# Antibody Fv designs against a PemK family protein from Natrialbaceae

Target sequence: MASDLERCDVCYGDDPFKGADYSRPWVLISNESQPFQGDQYIALALTTRTWHDGFVRIPDDAWVEGGTPKSSSIVPWSVETIDANDIEFRQGRLETALVDETVATLTEYVS

Starting Fv, numbered sequentially along each chain: VH: QVQLQESGPGLVKPSETLSLTCTVSGYSITSTSRWNWIRQPFGKGLEWMGYIDEDGNTNFNPSLKNRVTISRDTSKNQFSLKLSSVTAADTAVYYCARGVPEGIFMYWGQGTTVTVSS VL: DIQMTQSPSSLSASVGDRVTITCRASQDISNKLNWYQQKPGKAPKLLIYYRGVLYSGVPSRFSGSGSGTDYTFTISSLQPEDIATYFCQQAYSDLTTFGGGTKLEIK

Folding the sequences together gives this model.
């Protein structure tokens, strides 16, 4: 709301697993149906690692806006709730089709 | 909330070594970032000098690499610049900056003026 | 080295004017171009990164566009507080380089 962040935005913020000293890009996957959307977001981590076949590669043309310094992939099982106060800045935005594909992959792991 | 502050002598004699320290608060220098030195001669443009990253790896501007050393003291949350064999051409405002994401300078110190004069 | 050619070097405009500054890179930099504002006696301040992403707290009158080698920075309606020097910077290479700057003054 105040930051105007929404689904498909990529944001830079703390990694809850690695603590406050570790920040990384996150793609927001939650929409307005999430009860606390705007205060909290459901997100998936981005990684520069290429060693896992399950990563969803982000092609350069999937960036609607912005990007990452290095080629990155989305980790479809890295589901976290990210507090809006832990987001440092908005880094860009991904094509809806790529985010939908990644969410479909996540759903395969939990359904 | 992240703050950077340069410190060091404002006057350096020719042929000596310029030495500056950047003190970082509100963020650990071992966290994911590049820690940069950038300089600006008076009334002129900006020149990137080099960085040290969260793992201690360095990269320097090739035009300066034989004279530039960047190091860090993680216990004090500081990183430092040394520029050897200075001349009047090295007179500038020196900035430290946090590059996050890589190559994007979101956080800058206030700058410190270094004059190289006999 | 990737050379950044910024134009004009100086510019005078009136409050309310649309202001345009350009940067040309010596090679394709894949939209990895940033814009900074530097007010007299102050450190540069990031305004725009990755061509067109506004940094947090930057007014919406500032915008960036372009692709390949040619990039444009625009202030849609110039305000008195926009007096500054503006720099572009390519972040495509680890050897990052800045444009020569554009000094913006109010008539």
């Amino acid at each position: 709301m105040a930051s105007d962040l929404e689904r498909c935005d990529v944001c830079y913020g703390d990694d809850p697993f690695k603590g406050a000293d570790y920040s990384r890009p996150w793609v927001l996957i939650s929409n307005e149906s999430q009860p606390f959307q705007g205060d909290q977001y459901i997100a998936l981590a981005l990684t520069t690692r290429t060693w896992h076949d399950g990563f969803v590669r982000i092609p350069d043309d999937a960036w609607v806006e912005g990007g990452t310094p290095k080629s990155s992939s989305i980790v479809p099982w890295s589901v976290e709730t990210i507090d809006a106060n832990d987001i440092e800045f908005r880094q860009g935005r991904l094509e809806t089709a790529l985010v939908d594909e990644t969410v479909a992959t996540l759903t395969e792991y939990v359904s | 909330q992240v703050q950077l502050q340069e410190s060091g002598p404002g006057l350096v004699k020719p042929s000596e070594t310029l030495s500056l320290t950047c003190t970082v608060s509100g963020y650990s220098i071992t966290s994911t970032s590049r820690w940069n030195w950038i300089r600006q001669p008076f009334g002129k443009g900006l020149e990137w000098m080099g960085y040290i990253d969260e793992d201690g790896n360095t990269n320097f501007n090739p035009s300066l690499k034989n004279r530039v050393t960047i190091s860090r003291d993680t216990s004090k949350n500081q990183f430092s610049l040394k520029l050897s064999s200075v001349t009047a051409a090295d007179t500038a405002v020196y900035y430290c900056a946090r590059g996050v994401p890589e190559g994007i300078f979101m956080y800058w110190g206030q700058g410190t003026t270094v004059t190289v004069s006999s | 080295d990737i050379q950044m050619t910024q134009s004009p070097s100086s510019l005078s405009a009136s409050v309310g004017d649309r202001v345009t500054i350009t940067c040309r890179a010596s090679q394709d930099i894949s939209n990895k171009l940033n814009w900074y504002q530097q007010k007299p006696g102050k450190a540069p301040k990031l305004l725009i990164y990755y061509r067109g992403v506004l940094y947090s707290g930057v007014p919406s009158r500032f915008s960036g566009s372009g692709s390949g080698t040619d990039y444009t920075f625009t202030i849609s309606s110039l305000q008195p507080e926009d007096i500054a020097t503006y720099f572009c910077q390519q972040a495509y290479s680890d050897l990052t380089t800045f444009g020569g700057g554009t000094k913006l003054e109010i008539k």

All structures and effects on binding described here came from a structure prediction model, and none was measured in the laboratory.

## The VL framework, CDR-L2 and CDR-H1

The first design, VL Y49L, was expected to enhance affinity greatly. The framework tyrosine had hydrogen-bonded to the backbone of target R90 and rested against Q91. Leucine gave up that bond but touched both F89 and Q91. Nearby, VL V53 reached target R90 and Q91, and VL K32 bonded to the T68 backbone, while VH P101 lost Q91. The more compact hydrophobic side chain may have let VL settle closer to this strand. This design became the parent sequence.

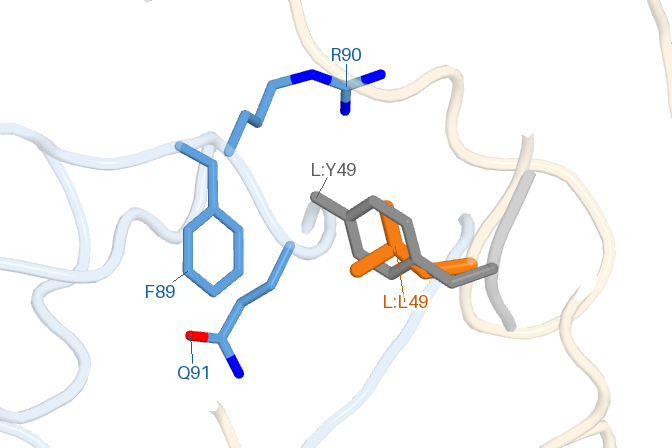
VL Y49L beside target F89, R90 and Q91, with the old side chain in gray, the new one in orange and target residues in blue. In every panel, a dashed line is a polar contact in that particular model; the text goes by what most predictions agree on, which may be fewer bonds.

Combining VH S31K with VL Y50V gave what was expected to be a much weaker binder. In CDR-H1, serine's hydrogen bond to target D21 gave way to a lysine salt bridge with D14 and a bond to the A20 backbone. In CDR-L2, tyrosine had covered target G66, G67, T68 and Q91, whereas valine reached only G66. Glycines leave backbone exposed for a flat ring to lie on, so the lost coverage was a plausible cause, although the mutations were not separated.

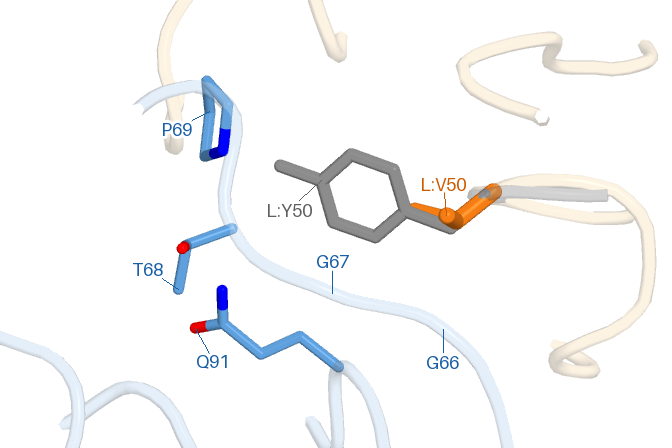
VL Y50V with target G66, G67, T68, P69 and Q91.

VH S31G/VL G52N was expected to leave affinity about unchanged. Glycine lost the serine's hydrogen bond and barely met target D21, but the VH S28 backbone bonded to that residue, perhaps compensating. VL position 52 stayed at the margin, only grazing the target loop around E65. The parent sequence was retained.

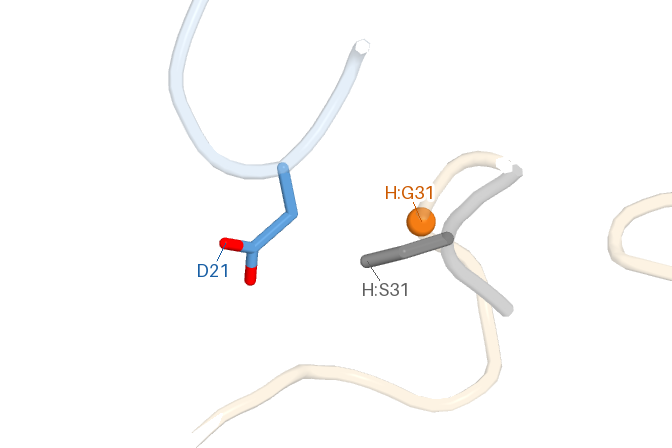
VH S31G near target D21.

With VL K32R/Y55S, no appreciable change in affinity was expected. Arginine in CDR-L1 donated a hydrogen bond to the target T68 backbone, as lysine had. Serine in CDR-L2 lost the tyrosine's contact with target F89, and VL L49 also drew away from F89, suggesting that VL's hold on that ring was dispensable here. Neither mutation was kept.

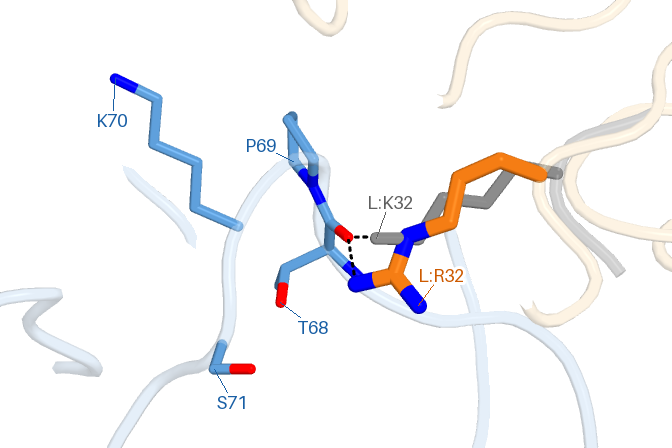
VL K32R alongside target T68, P69, K70 and S71.

VH T32M/VL Y50F was expected to reduce affinity. Phenylalanine covered the same target residues as tyrosine. Methionine in CDR-H1 lay against target Y22, but the backbone hydrogen bond from position 32 to D21 disappeared. VH P101 also lost target P69 and F89, while VH I104 picked up F89. A shift in the VH loops might explain the decline, though a role for the missing tyrosine hydroxyl could not be excluded.

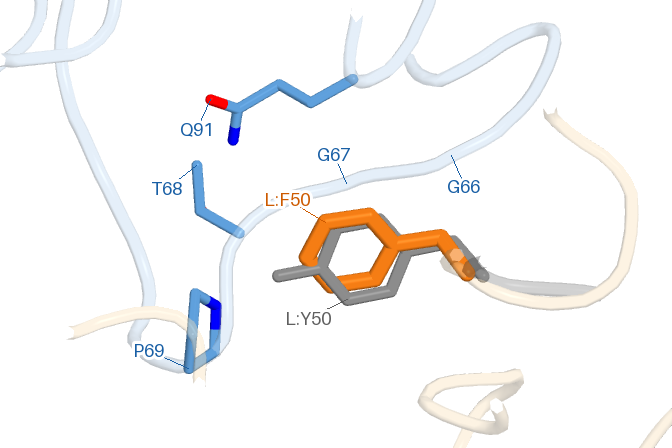
VL Y50F against target G66, G67, T68, P69 and Q91.

## The CDR-H3 tip and surrounding loops

The VH P101F design was expected to be a far weaker binder. Proline in CDR-H3 had nestled among target Y12, P69 and F89. Phenylalanine kept Y12 and P69 and extended to P25, T68 and Q91, but lost F89. The rigid ring may have been too bulky to sit properly in this hydrophobic patch, despite touching more of the target.

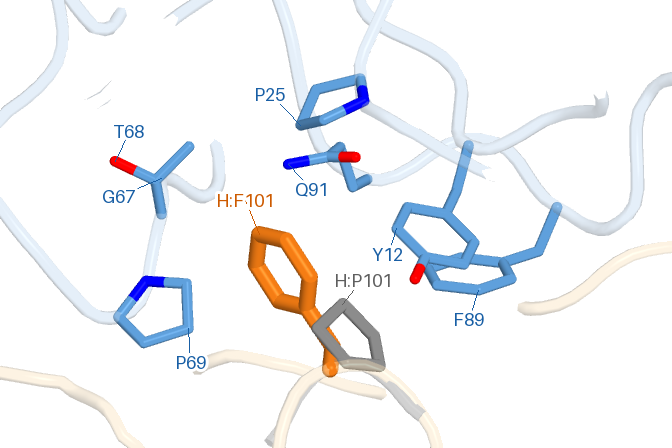
VH P101F among target Y12, P25, G67, T68, P69, F89 and Q91.

For VH S31T/P101R, a large reduction in affinity was expected. The model could not place the Fv reliably, so no new contacts could be assigned. Putting a charge where proline had met target Y12, P69 and F89 seemed more disruptive than adding a methyl group beside D21, but that remained a chemical inference.

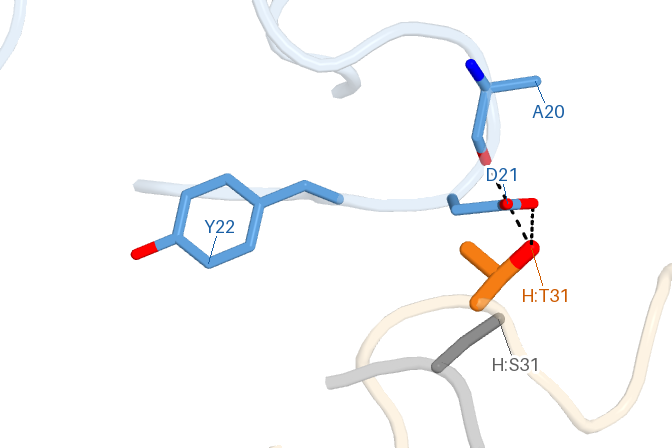
VH S31T near target A20, D21 and Y22.

VL Y50A/R51L was expected to reduce affinity sharply. Here too, the binding arrangement was uncertain. Alanine removed the ring that had spanned target G66 through T68, whereas the replaced arginine had only brushed V64 and E65. Shortening position 50 was again the likelier cause, and again it was not tested alone.

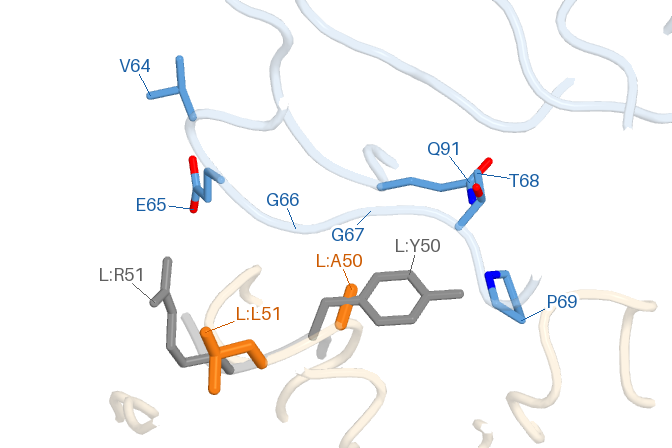
VL Y50A/R51L with target V64, E65, G66, G67, T68, P69 and Q91.

Affinity was expected to stay much the same with VH S28N. This CDR-H1 serine had hardly touched target D21, and asparagine formed no persistent contact. Exchanging small polar residues at the rim apparently mattered little, and the parent sequence stood.

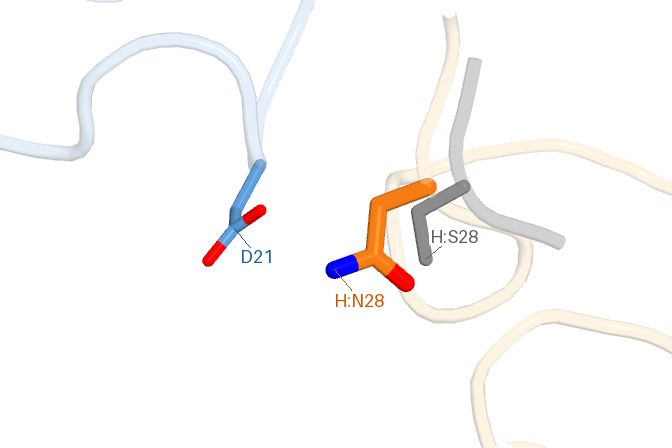
VH S28N near target D21.

## The surface around target F89 and the D21 loop

VL L49T was expected to produce a much weaker binder. Leucine had packed against target F89 and Q91, while threonine held no steady contact, and a new touch between VL Y50 and target P69 did not make up for it. Threonine was probably too short and polar. Together with the original tyrosine, this pointed to a medium-sized hydrophobic residue at position 49.

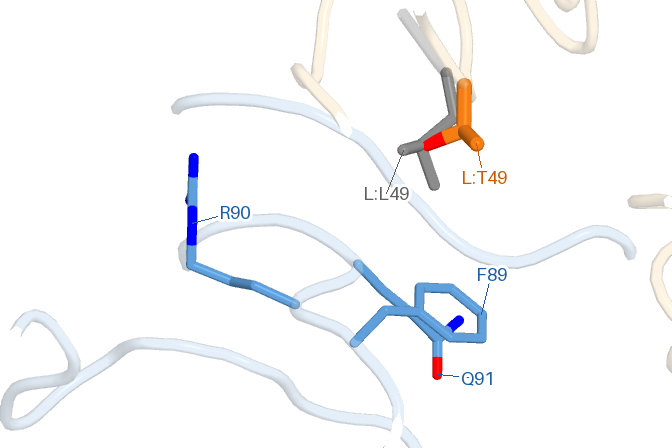
VL L49T beside target F89, R90 and Q91.

Introducing VH P101W was expected to lower affinity substantially. Tryptophan kept proline's contacts with target Y12 and P69 and added P25 and T68, but lost F89. The resemblance to phenylalanine supported the idea that large aromatic rings fitted this site poorly.

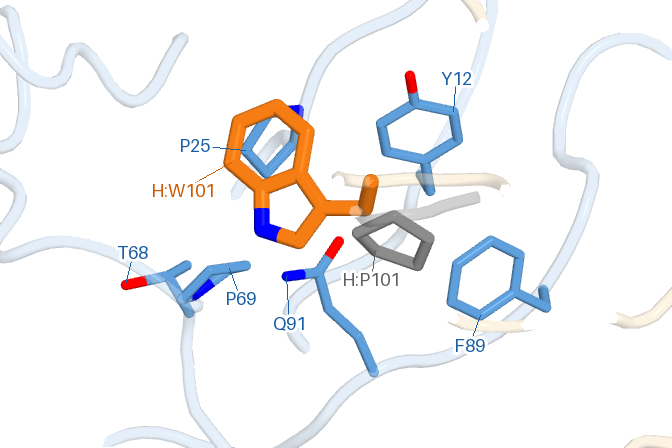
VH P101W among target Y12, P25, T68, P69, F89 and Q91.

VH S31G/VL Y55R was expected to be a stronger binder. The contacts did not explain why: glycine gave up the hydrogen bond to target D21, arginine made no lasting contact where tyrosine had met F89, and VL L49 lost F89 as well. S31G had already appeared in a neutral pair, which hinted at a contribution from arginine, perhaps long-range attraction to this acidic target, but neither mutation was isolated. Both entered the parent sequence.

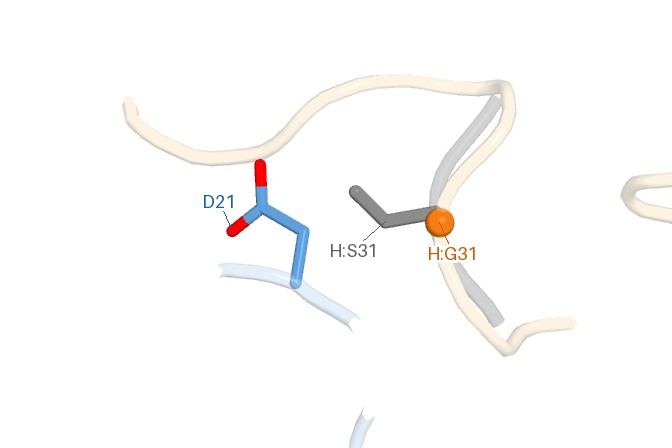
VH S31G next to target D21.

Little change in affinity was expected from VH Y27L. The CDR-H1 tyrosine had both packed on target D21 and hydrogen-bonded to its backbone. Leucine preserved only the packing, suggesting that the bond contributed little. The mutation was not carried forward.

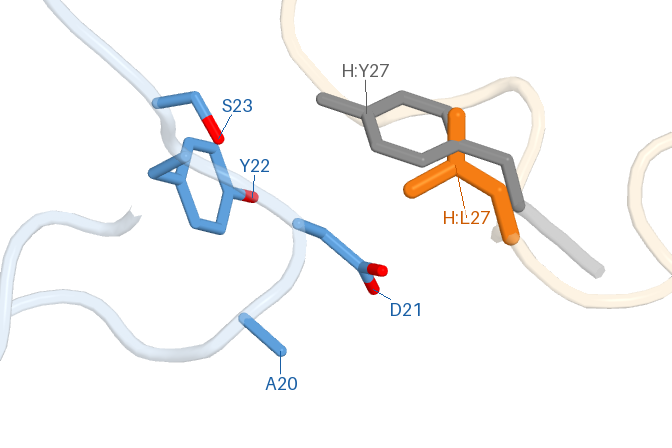
VH Y27L with target A20, D21, Y22 and S23.

The pair VH S28I/VL L49A was expected to reduce affinity severely. Isoleucine maintained contact with target D21 and added a hydrogen bond through its backbone. Alanine, however, lost leucine's contact with Q91 and scarcely reached F89. Given the earlier threonine result, an underfilled position 49 was the more probable cause.

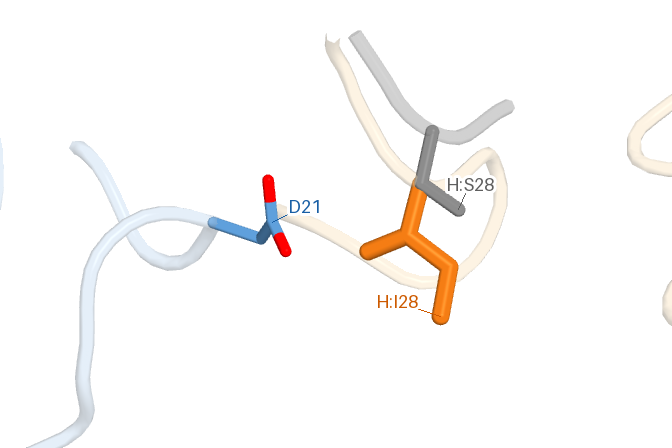
VH S28I beside target D21.

## CDR-H3 and the CDR-H1 rim

VH V100E was expected to be a far weaker binder. Glutamate still lay against target Y12, as valine had in CDR-H3, but VH Y107 lost its hydrogen bond to target E88. New contacts from VH P101 to Y12 and from VL L49 to F89 did not compensate. A carboxylate was probably costly to bury beside aromatic rings and near the acidic E88.

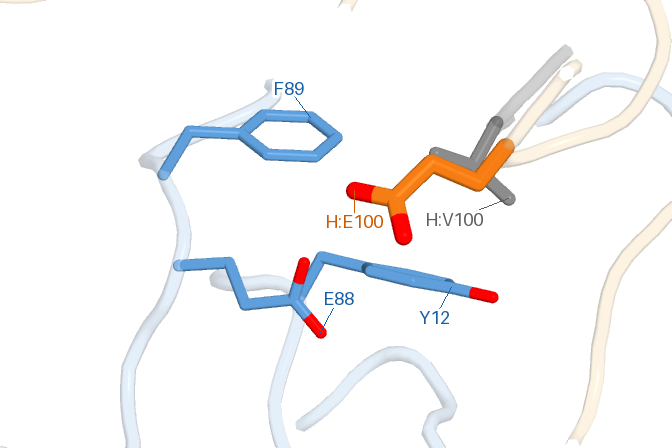
VH V100E with target Y12, E88 and F89.

Making VH Y107N was expected to have essentially no effect on affinity. The shorter asparagine at the end of CDR-H3 barely reached target E88, and the tyrosine's hydrogen bond was gone. That bond therefore looked dispensable, and its loss alone was unlikely to explain the V100E result. The parent sequence kept tyrosine.

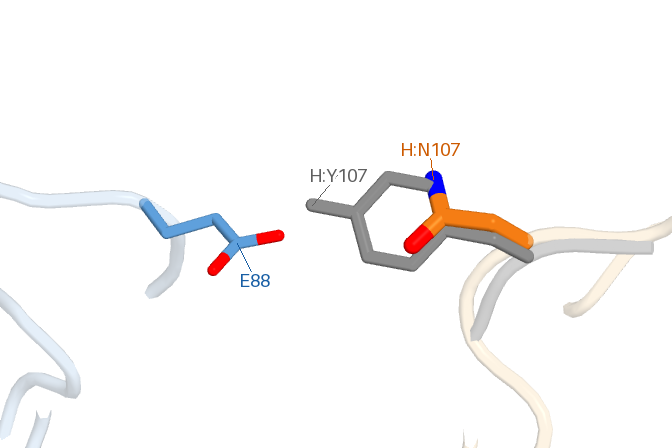
VH Y107N near target E88.

VH P101L was expected to enhance affinity. In this parent sequence, proline touched target P69 and F89; leucine retained both and added Y12 and Q91. VH E102 gained a salt bridge with target K70, and VH Y27 a hydrogen bond to S23. VL K32 traded a bond to the P69 backbone for packing on that residue, and VL Y50 lost Q91. Unlike the aromatic rings tried on the earlier parent sequence, leucine seemed small and flexible enough to fill the patch while staying on F89. It was carried forward.

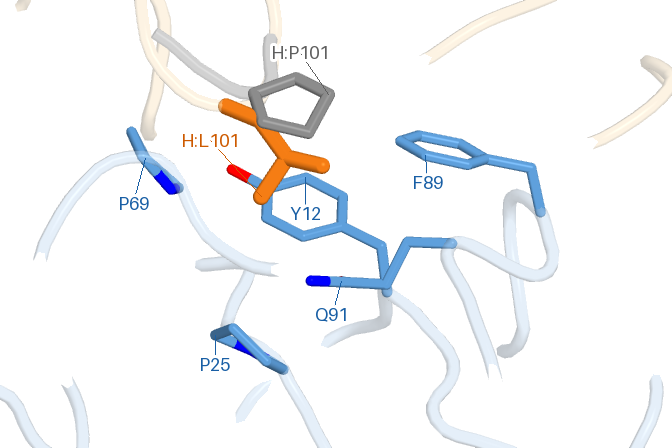
VH P101L among target Y12, P25, P69, F89 and Q91.

With VH Y27F, affinity was expected to remain about level. Removing the hydroxyl eliminated hydrogen bonds to target S23 and the D21 backbone, and VH S28 slipped off D21, but the ring still packed there. As with leucine, nonpolar contact appeared sufficient, and the parent sequence was unchanged.

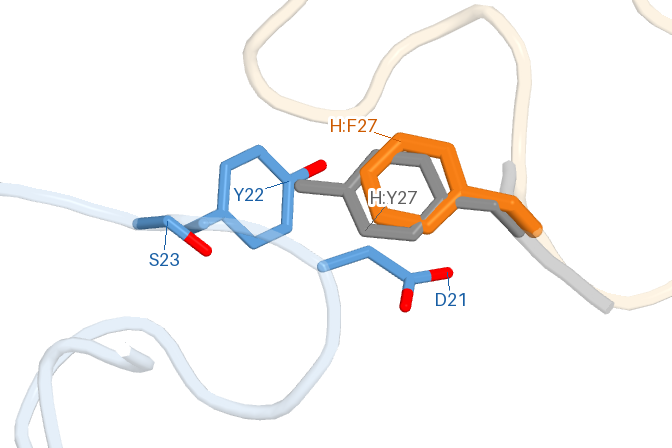
VH Y27F with target D21, Y22 and S23.

## The resulting Fv and the target's preferences

The best design carried VH S31G/P101L and VL Y49L/Y55R. Its interface was modelled with confidence, and it was expected to be a much stronger binder than the starting Fv.

Final sequence: VH: QVQLQESGPGLVKPSETLSLTCTVSGYSITGTSRWNWIRQPFGKGLEWMGYIDEDGNTNFNPSLKNRVTISRDTSKNQFSLKLSSVTAADTAVYYCARGVLEGIFMYWGQGTTVTVSS VL: DIQMTQSPSSLSASVGDRVTITCRASQDISNKLNWYQQKPGKAPKLLILYRGVLRSGVPSRFSGSGSGTDYTFTISSLQPEDIATYFCQQAYSDLTTFGGGTKLEIK

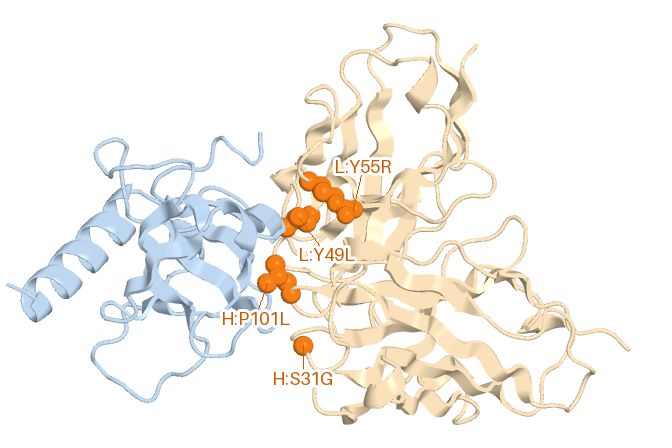
The whole final complex, with the target in pale blue, the Fv in pale orange and side chains that differ from the start as orange spheres.

The predictions favored medium-sized aliphatic side chains on the surface formed by target Y12, P69, F89 and Q91. Leucine did best at VL 49 and VH 101, and valine was preferred to glutamate at VH 100. They disfavored tyrosine or short residues at VL 49, and large aromatics at VH 101, where arginine also appeared in a poor pair.

Across target G66 to T68, the predictions supported keeping VL Y50, although every replacement came with a second mutation. Around this core, VH R98 and E102 formed modelled salt bridges with target E88 and K70, but were never varied, and either lysine or arginine at VL 32 bonded to the T68 backbone. VH G31 and VL R55 were favored as a pair, for reasons that remained unclear.

The rim was more forgiving, with side-chain hydrogen bonds from VH 27 and 107 lost at little predicted cost. Overall, the predictions favored well-fitted, uncharged side chains around target F89 over extra bulk or additional polar contacts at the edge.